Nanobody mutations at a helical face of SpoVG

The site on the bacterial putative septation protein SpoVG poses a problem of mixed chemistry. A helix rich in glutamate also exposes arginine and small patches of alanine, leucine and isoleucine, with strands and loops alongside. A binder has to cover the nonpolar patches while accommodating the charges around them. All structures and binding outcomes described here come from structure prediction, not from measurement.

Target sequence: MEITDVKVRKIMSEGRLRAVVSVTIDDMLAVHDIKVVQGDERLFVAMPSRKDENGVFRDIVHPISASARKLFEENVIEAYERQLAILEAEEANENVEEAEEA

Starting nanobody (VHH) sequence: QVQLQESGGGLVQAGGSLRLSCAASGGVSGINYMAWFRQAPGKAREFAAGILVFYGSTDYEDSVKGRFTISRDNAKNTMYLQMNSLKPEDTAVYYCAAVVPYDPDYGPGGGPKVYWGKGTQVTVSS

Folding the sequences together gives this model.
Amino acid sequence: MEITDVKVRKIMSEGRLRAVVSVTIDDMLAVHDIKVVQGDERLFVAMPSRKDENGVFRDIVHPISASARKLFEENVIEAYERQLAILEAEEANENVEEAEEA
Amino acid sequence: QVQLQESGGGLVQAGGSLRLSCAASGGVSGINYMAWFRQAPGKAREFAAGILVFYGSTDYEDSVKGRFTISRDNAKNTMYLQMNSLKPEDTAVYYCAAVVPYDPDYGPGGGPKVYWGKGTQVTVSS
């Protein structure tokens, strides 16, 4: 099993929810609504969930081993962190372009 | 507040090697990710390599895979980029970046914040 793409869909500016991410597995299966969440000591990844009949949220998909959980967390958190830096680099490039055009 | 200082840049012949360093100081406890970006003459600043502080996992732009190796010494808060088999197209200013996804002392919601170094020049002659 290989994570073949990670797309950061939305970056939050406030709160412990930091991002919403989609993951593609083996170029065959997309998992949406994966969340990057700031815990007390570090970021973690929350899997997509659905509210059951009793009002309790339950994951609809999740890693079943410690190694699978680590694989998902590394790939998702890395993509989020990289996207933050890319967006700032893109803003710096746009500001230089605007100054040259003016 | 995080301060980043790059070093190790210079002039090298094609096929040669260089090792860049980025030392982080100040409020380093919140850094979760560090990366190298590069800006070639007349081009945009672009991602080259990154490393997660906690997991140690690395990621690379396709054009540098197999030639560049990113690493970090957690005790020294210093990131390295080993650049082998250098090519003229690797010529760029290399910038260190550090990402703090959450710090309650900065801004509404505690972040995120990205810090940048001043850059170090790498020139690869043919």

Residues are numbered sequentially along each chain, without an antibody numbering scheme. In the starting model, the nanobody's CDR1 and CDR2 loops lie against the target helix from Glu74 to Arg82, its framework covers the stretch from Arg82 to Ala89, and CDR3 reaches both the helix and the adjacent strands. All mutations are in the nanobody. Each mutant is compared with the parent, the best design up to that point.

Phe54Leu + Gly107Asp is strongly disfavored by the calculation, which finds no reliable binding mode. In the parent, Phe54 of CDR2 rests against target Arg42, while Gly107 of CDR3 has no consistent contact. Leucine lacks the flat aromatic face that suits arginine, and aspartate adds charge and restricts the loop, but either mutation could be responsible.

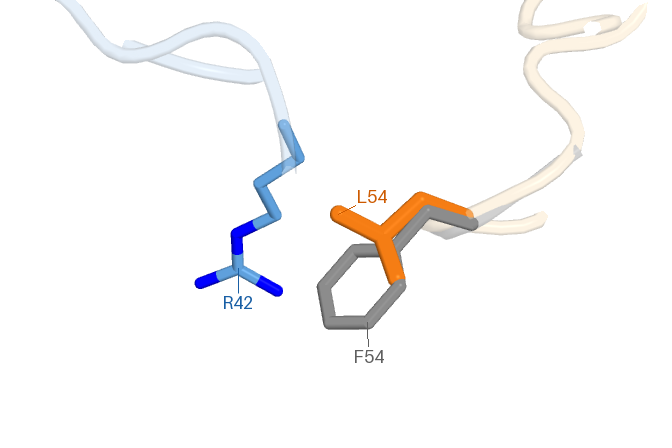
Phe54Leu laid onto the parent's pose near target Arg42, with the old side chain gray, the new one orange and target residues blue. Here and below, any dashes link polar atoms that lie close in one sampled model; the discussion ignores those that don't recur across predictions.

Leu52Val + Gly111Phe is expected to reduce affinity sharply, and the complex can no longer be modelled with confidence. Leu52 of CDR2 lies against target Glu74, Ile77 and Glu78, and Gly111 of CDR3 grazes target Ser13 and Arg18. Valine may be too short to reach the helix, or phenylalanine too large for the glycine's place.

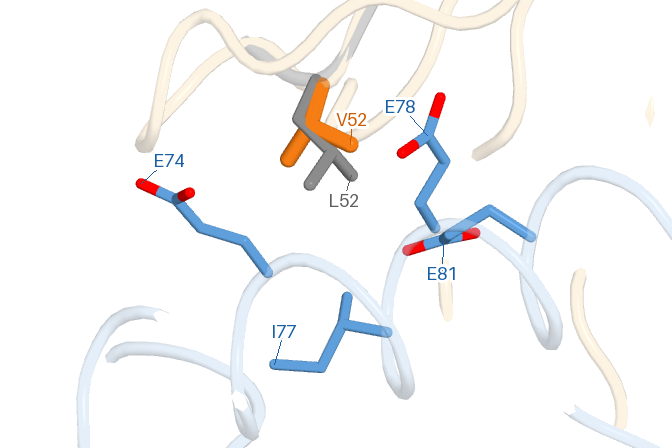
Leu52Val laid onto the parent's pose, with target Glu74, Ile77, Glu78 and Glu81.

With Tyr55His + Tyr102Lys, predicted binding is improved. In CDR2, Tyr55 touches target Lys70 and Glu74 and hydrogen-bonds to Glu73, whereas histidine keeps only the Glu74 contact. In CDR3, Lys102 retains the tyrosine's contact with target Gln38 and adds a hydrogen bond to the backbone of Asp40. Elsewhere, nanobody Leu52, Phe54 and Val99 lose contact with target Ile77, Arg42 and Leu84, respectively. The new hydrogen bond and added positive charge may suit this acidic target, though this mutant does not separate the two mutations. Both are carried into the new parent.

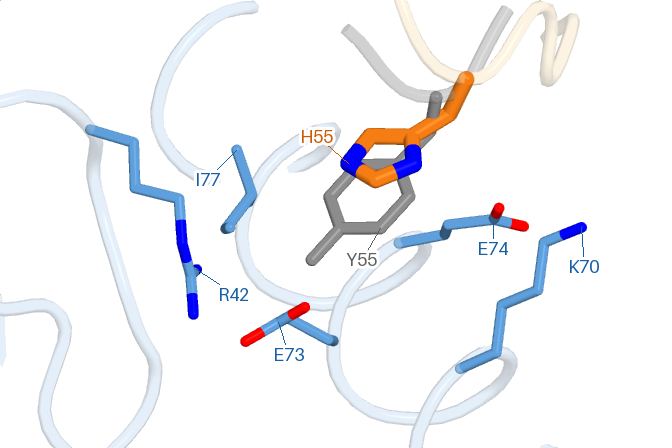
Tyr55His with target Arg42, Lys70, Glu73, Glu74 and Ile77.

Asn32Asp is predicted to be very harmful, leaving no dependable pose. Asn32 of CDR1 sits against target Glu81 and hydrogen-bonds to it. Aspartate has almost the same shape, but it replaces a hydrogen-bond donor with a negative charge that probably repels the glutamate.

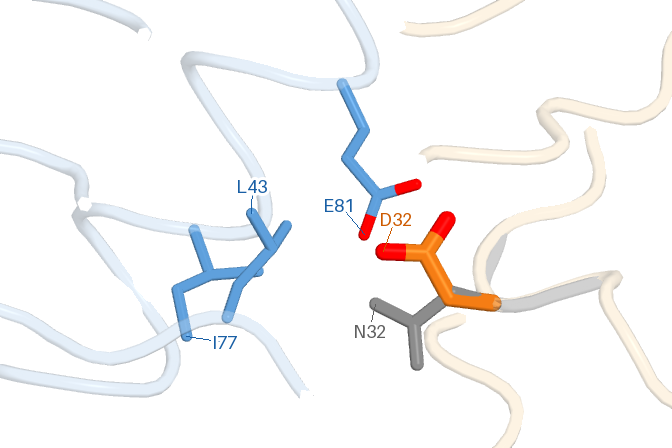
Asn32Asp laid onto the parent's pose, with target Leu43, Ile77 and Glu81.

Pro112Leu is predicted to diminish binding greatly, and the nanobody's placement becomes uncertain. Pro112 of CDR3 only brushes target Arg18, Tyr80 and Leu84. Such light contact hardly explains the loss, so the proline may matter mainly by holding the loop in shape.

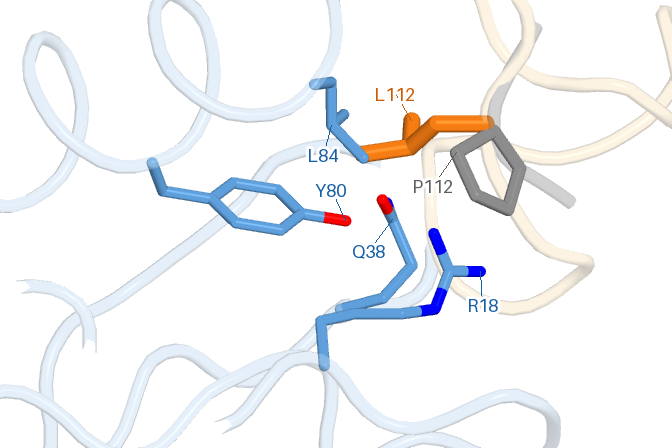
Pro112Leu laid onto the parent's pose, with target Arg18, Gln38, Tyr80 and Leu84.

Lys102Phe + Gly111Pro is disfavored by the calculation. Phe102 still meets target Gln38, but its side chain cannot donate a hydrogen bond, and the bond to the Asp40 backbone disappears. Pro111 skims target Ser13 and Arg18, where glycine skims only Arg18. Nanobody Pro108 gains contacts with target Arg16 and Asp40 and a backbone hydrogen bond to Arg18, yet these do not compensate. The loss of lysine is a plausible cause, as is the stiffening of CDR3.

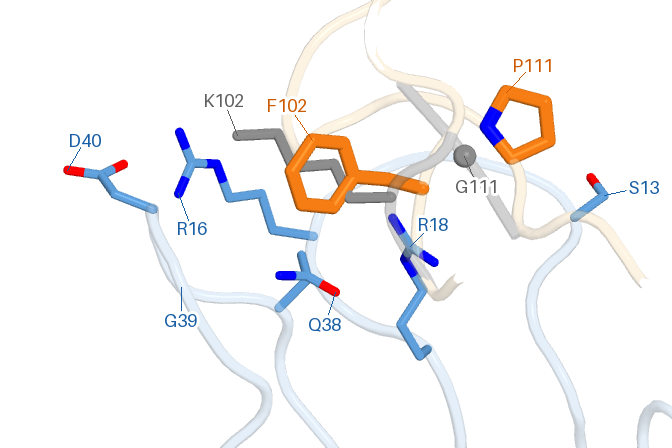
Lys102Phe + Gly111Pro with target Ser13, Arg16, Arg18, Gln38, Gly39 and Asp40.

For Leu52Ile, predicted binding is reduced. Leucine touches both Glu74 and Glu78 of the target, whereas isoleucine touches only Glu78, and nanobody Asp59 loses its packing against that same glutamate. The two side chains are equal in size, so branching next to the backbone probably fits this part of the helix less well.

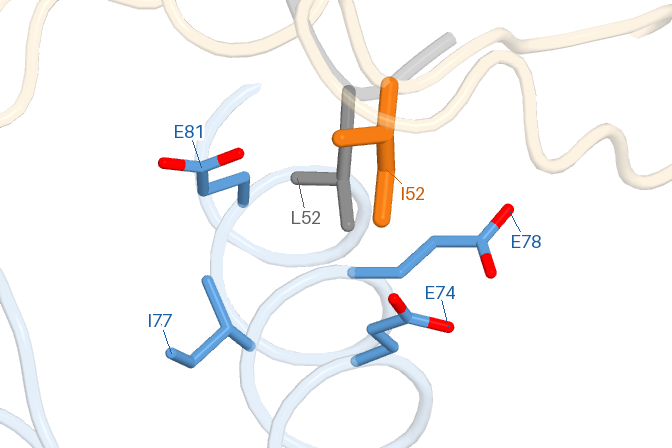
Leu52Ile with target Glu74, Ile77, Glu78 and Glu81.

Tyr33Ile is expected to reduce affinity severely, and no well-defined complex emerges. Tyr33 of CDR1 lies across target Glu78, Glu81 and Arg82. Its ring can cover the nonpolar stems of these charged residues while offering a hydroxyl to their tips. Isoleucine is shorter and wholly nonpolar, and presumably cannot do both.

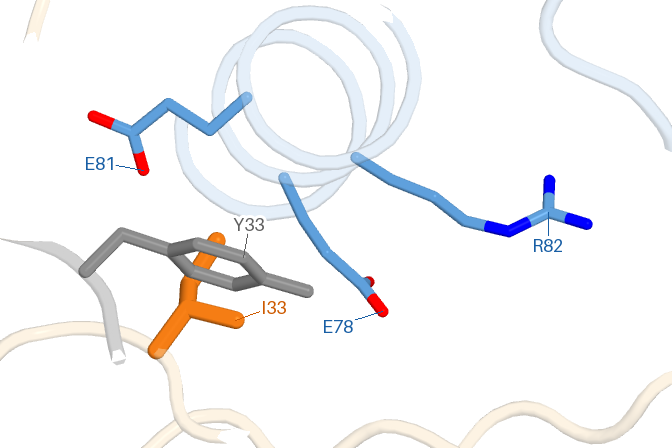
Tyr33Ile with target Glu78, Glu81 and Arg82.

His55Tyr is strongly disfavored by the calculation and yields no trustworthy pose. It replaces the histidine beside target Glu74 with the original tyrosine, leaving Lys102 as the only difference from the starting nanobody. Lys102 alone therefore does not account for the earlier predicted gain, and histidine matters in its presence. The contacts do not explain why tyrosine, which is accommodated in the starting model, fares so poorly here.

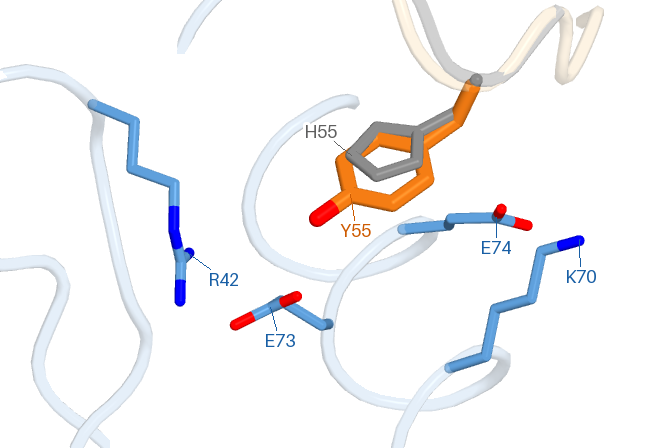
His55Tyr laid onto the parent's pose, with target Arg42, Lys70, Glu73 and Glu74.

Tyr33Trp + Gly110Glu is predicted to diminish binding drastically, with no convincing docked arrangement. Tryptophan keeps an aromatic group at the position facing target Glu78, Glu81 and Arg82, but it is wider and lacks the hydroxyl. Gly110 of CDR3 lightly touches target Arg18, and glutamate there adds bulk and charge. The two effects cannot be told apart.

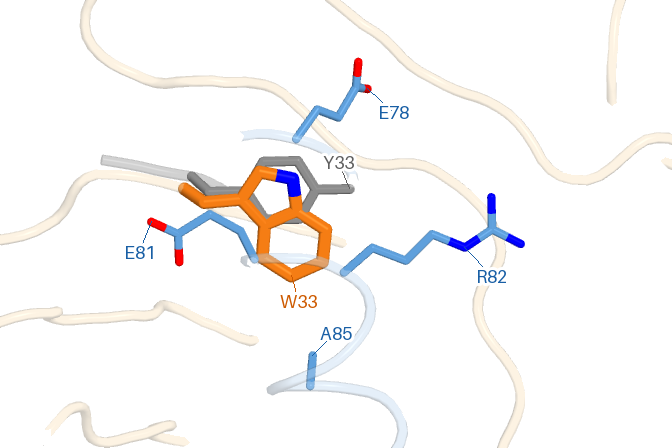
Tyr33Trp with target Glu78, Glu81, Arg82 and Ala85.

With Pro112Phe, predicted binding is greatly reduced and the pose is unresolved. An aromatic ring might seem suited to target Arg18, Tyr80 and Leu84, which the proline just reaches. Like leucine, however, phenylalanine is larger and releases the backbone constraint, which suggests that this position needs proline's compactness or rigidity.

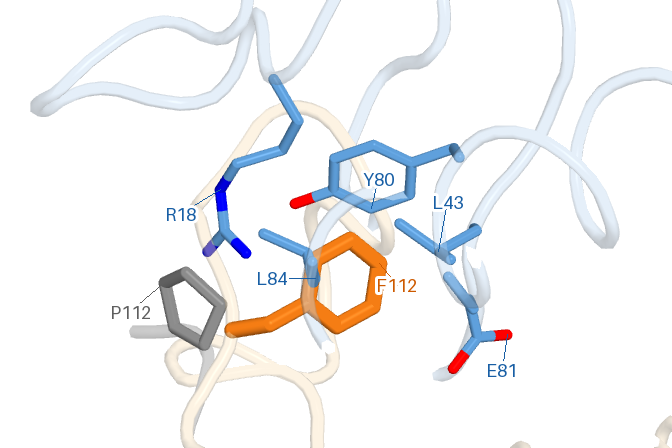
Pro112Phe laid onto the parent's pose, with target Arg18, Leu43, Tyr80, Glu81 and Leu84.

His55Phe is predicted to be highly harmful, and the model cannot place the nanobody reliably. Phenylalanine keeps a ring at the position next to target Glu74 but has no polar atoms in it. Taken with the tyrosine result, this suggests that the smaller, polar imidazole suits the site better in this parent than a six-membered ring does.

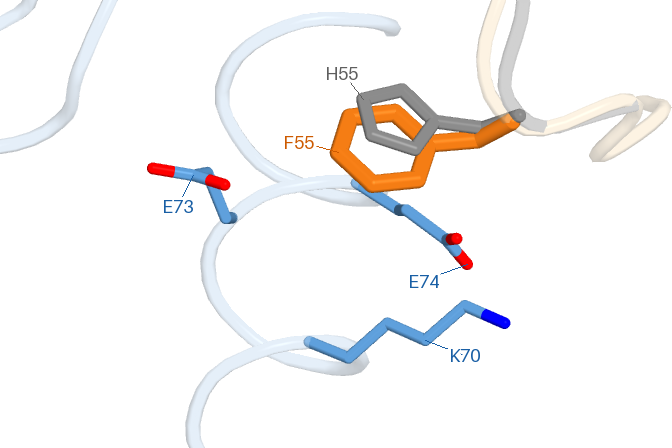
His55Phe laid onto the parent's pose, with target Lys70, Glu73 and Glu74.

Leu52Ile + His55Val is expected to reduce affinity substantially. Ile52 here touches both target Glu74 and Glu78, and Val55 still touches Glu74, although nanobody Asp59 again loses its packing against Glu78. These small contact changes say little about the size of the loss. Because Leu52Ile alone costs less, valine probably adds to the penalty, perhaps by placing a nonpolar group beside a carboxylate.

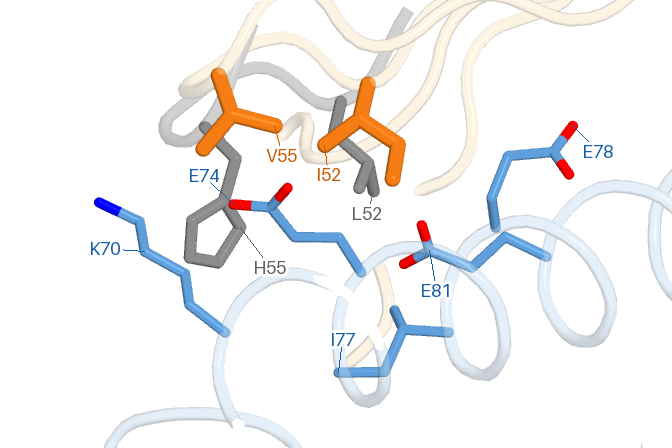
Leu52Ile + His55Val with target Lys70, Glu74, Ile77, Glu78 and Glu81.

Pro101Met is heavily disfavored by the calculation. Pro101 of CDR3 rests on target Leu43, and its backbone hydrogen-bonds to Arg18. Methionine keeps the Leu43 contact and reaches Glu81, but the hydrogen bond is lost, as is the contact between nanobody Val99 and that glutamate. Proline probably holds the backbone in the orientation that Arg18 requires.

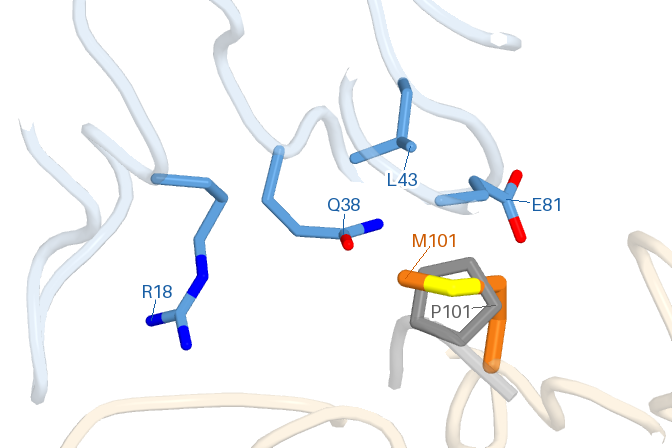
Pro101Met with target Arg18, Gln38, Leu43 and Glu81.

Gly111Glu is predicted to diminish binding steeply, and no credible complex is obtained. Gly111 makes only glancing contact with target Arg18, a residue with which glutamate could in principle pair. Every mutant that replaces this glycine is disfavored, although only this one does so alone. CDR3 may need glycine's flexibility or lack of bulk here.

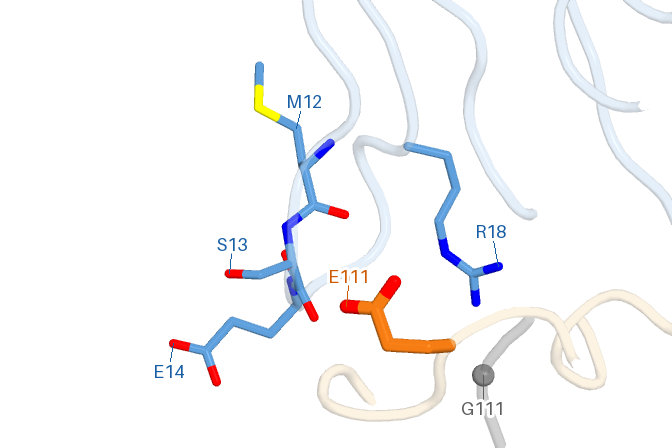
Gly111Glu laid onto the parent's pose, with target Met12, Ser13, Glu14 and Arg18.

Asp59Asn is expected to enhance affinity. Asp59 of CDR2 forms a salt bridge with target Arg82 but also lies against the like-charged Glu78. Asparagine stays against Glu78 and gives up both the salt bridge and the repulsion, so relief of the repulsion appears to be worth more than the ion pair. In this mutant, nanobody Tyr33 also hydrogen-bonds to Glu78. Asn59 joins His55 and Lys102 in the parent.

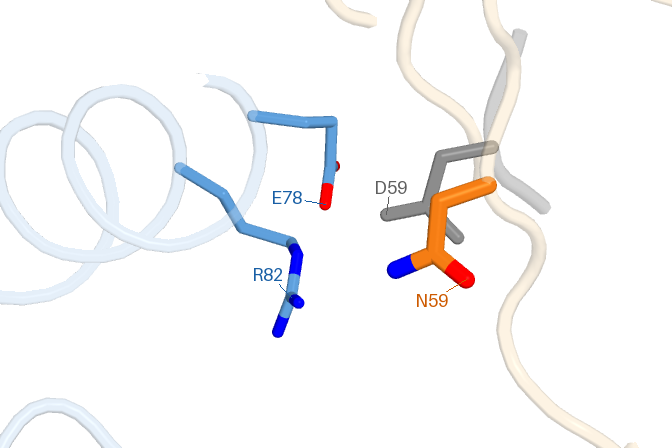
Asp59Asn with target Glu78 and Arg82.

For Tyr33Asp + Asn59Phe, predicted binding is severely reduced, with no clear binding mode. Aspartate removes the ring spanning target Glu78, Glu81 and Arg82, along with the hydroxyl bonded to Glu78, and brings negative charge toward the glutamates. Phenylalanine puts a bulky nonpolar group where asparagine meets Glu78. Either mutation could account for the result.

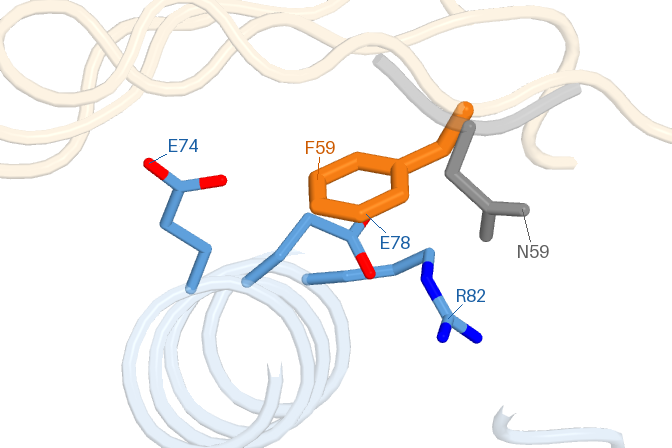
Asn59Phe laid onto the parent's pose, with target Glu74, Glu78 and Arg82.

Asn32Leu is predicted to be harmful. Leucine remains against target Glu81 but cannot hydrogen-bond to it, and nanobody Ser57 loses contact with target Glu74. Unlike aspartate, leucine preserves a defined complex. Together, the two mutants suggest that losing the donor is costly and that adding a negative charge is costlier still.

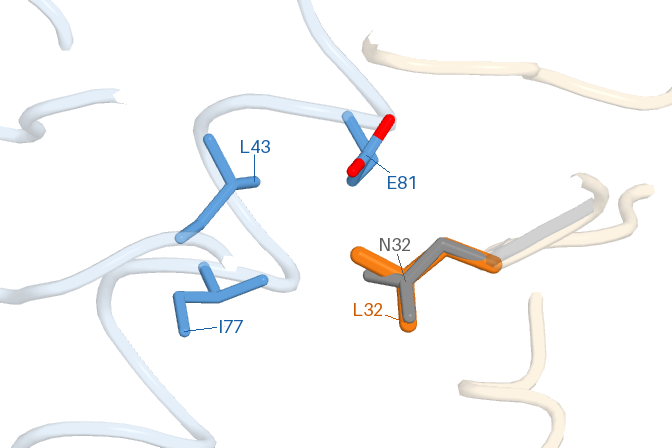
Asn32Leu with target Leu43, Ile77 and Glu81.

The best design overall is Tyr55His + Asp59Asn + Tyr102Lys. Its predicted binding is much improved over the starting nanobody, and its interface is modelled with confidence.

Final sequence: QVQLQESGGGLVQAGGSLRLSCAASGGVSGINYMAWFRQAPGKAREFAAGILVFHGSTNYEDSVKGRFTISRDNAKNTMYLQMNSLKPEDTAVYYCAAVVPKDPDYGPGGGPKVYWGKGTQVTVSS

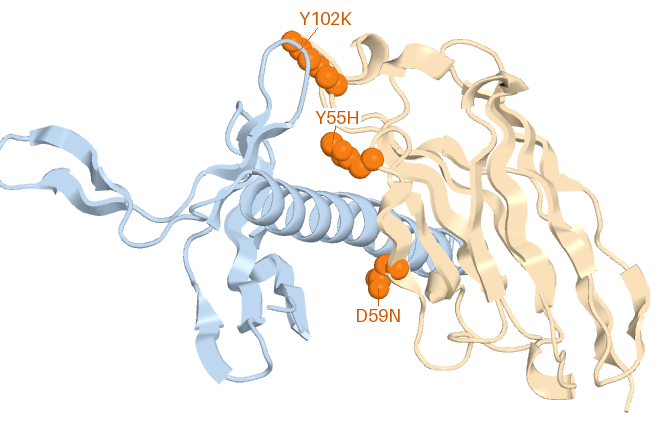
The final complex, with the target pale blue, the nanobody pale orange and the side chains that differ from the start as orange spheres.

Along the acidic part of the target helix, the predictions favor polar side chains without negative charge: nanobody Asn32 at Glu81, Asn59 at Glu78 and His55 at Glu74, with Tyr33 spanning Glu78, Glu81 and Arg82. Leu52 is preferred to isoleucine between Glu74 and Glu78. In CDR3, they favor Pro101 at target Arg18 and Leu43, glycine at 111 and proline at 112. Lys102, which bonds to the target Asp40 backbone, is supported only in combination with His55. Nanobody Phe37, Val114 and Trp116 cover the target's nonpolar patch from Leu84 to Ala89, and Phe47 meets Arg82, although none of these is tested by mutation. The calculations argue against carboxylates facing the target's glutamates, even when a salt bridge is available, against nonpolar replacements at positions 32, 33 and 55, and against larger side chains in place of these CDR3 prolines and glycine.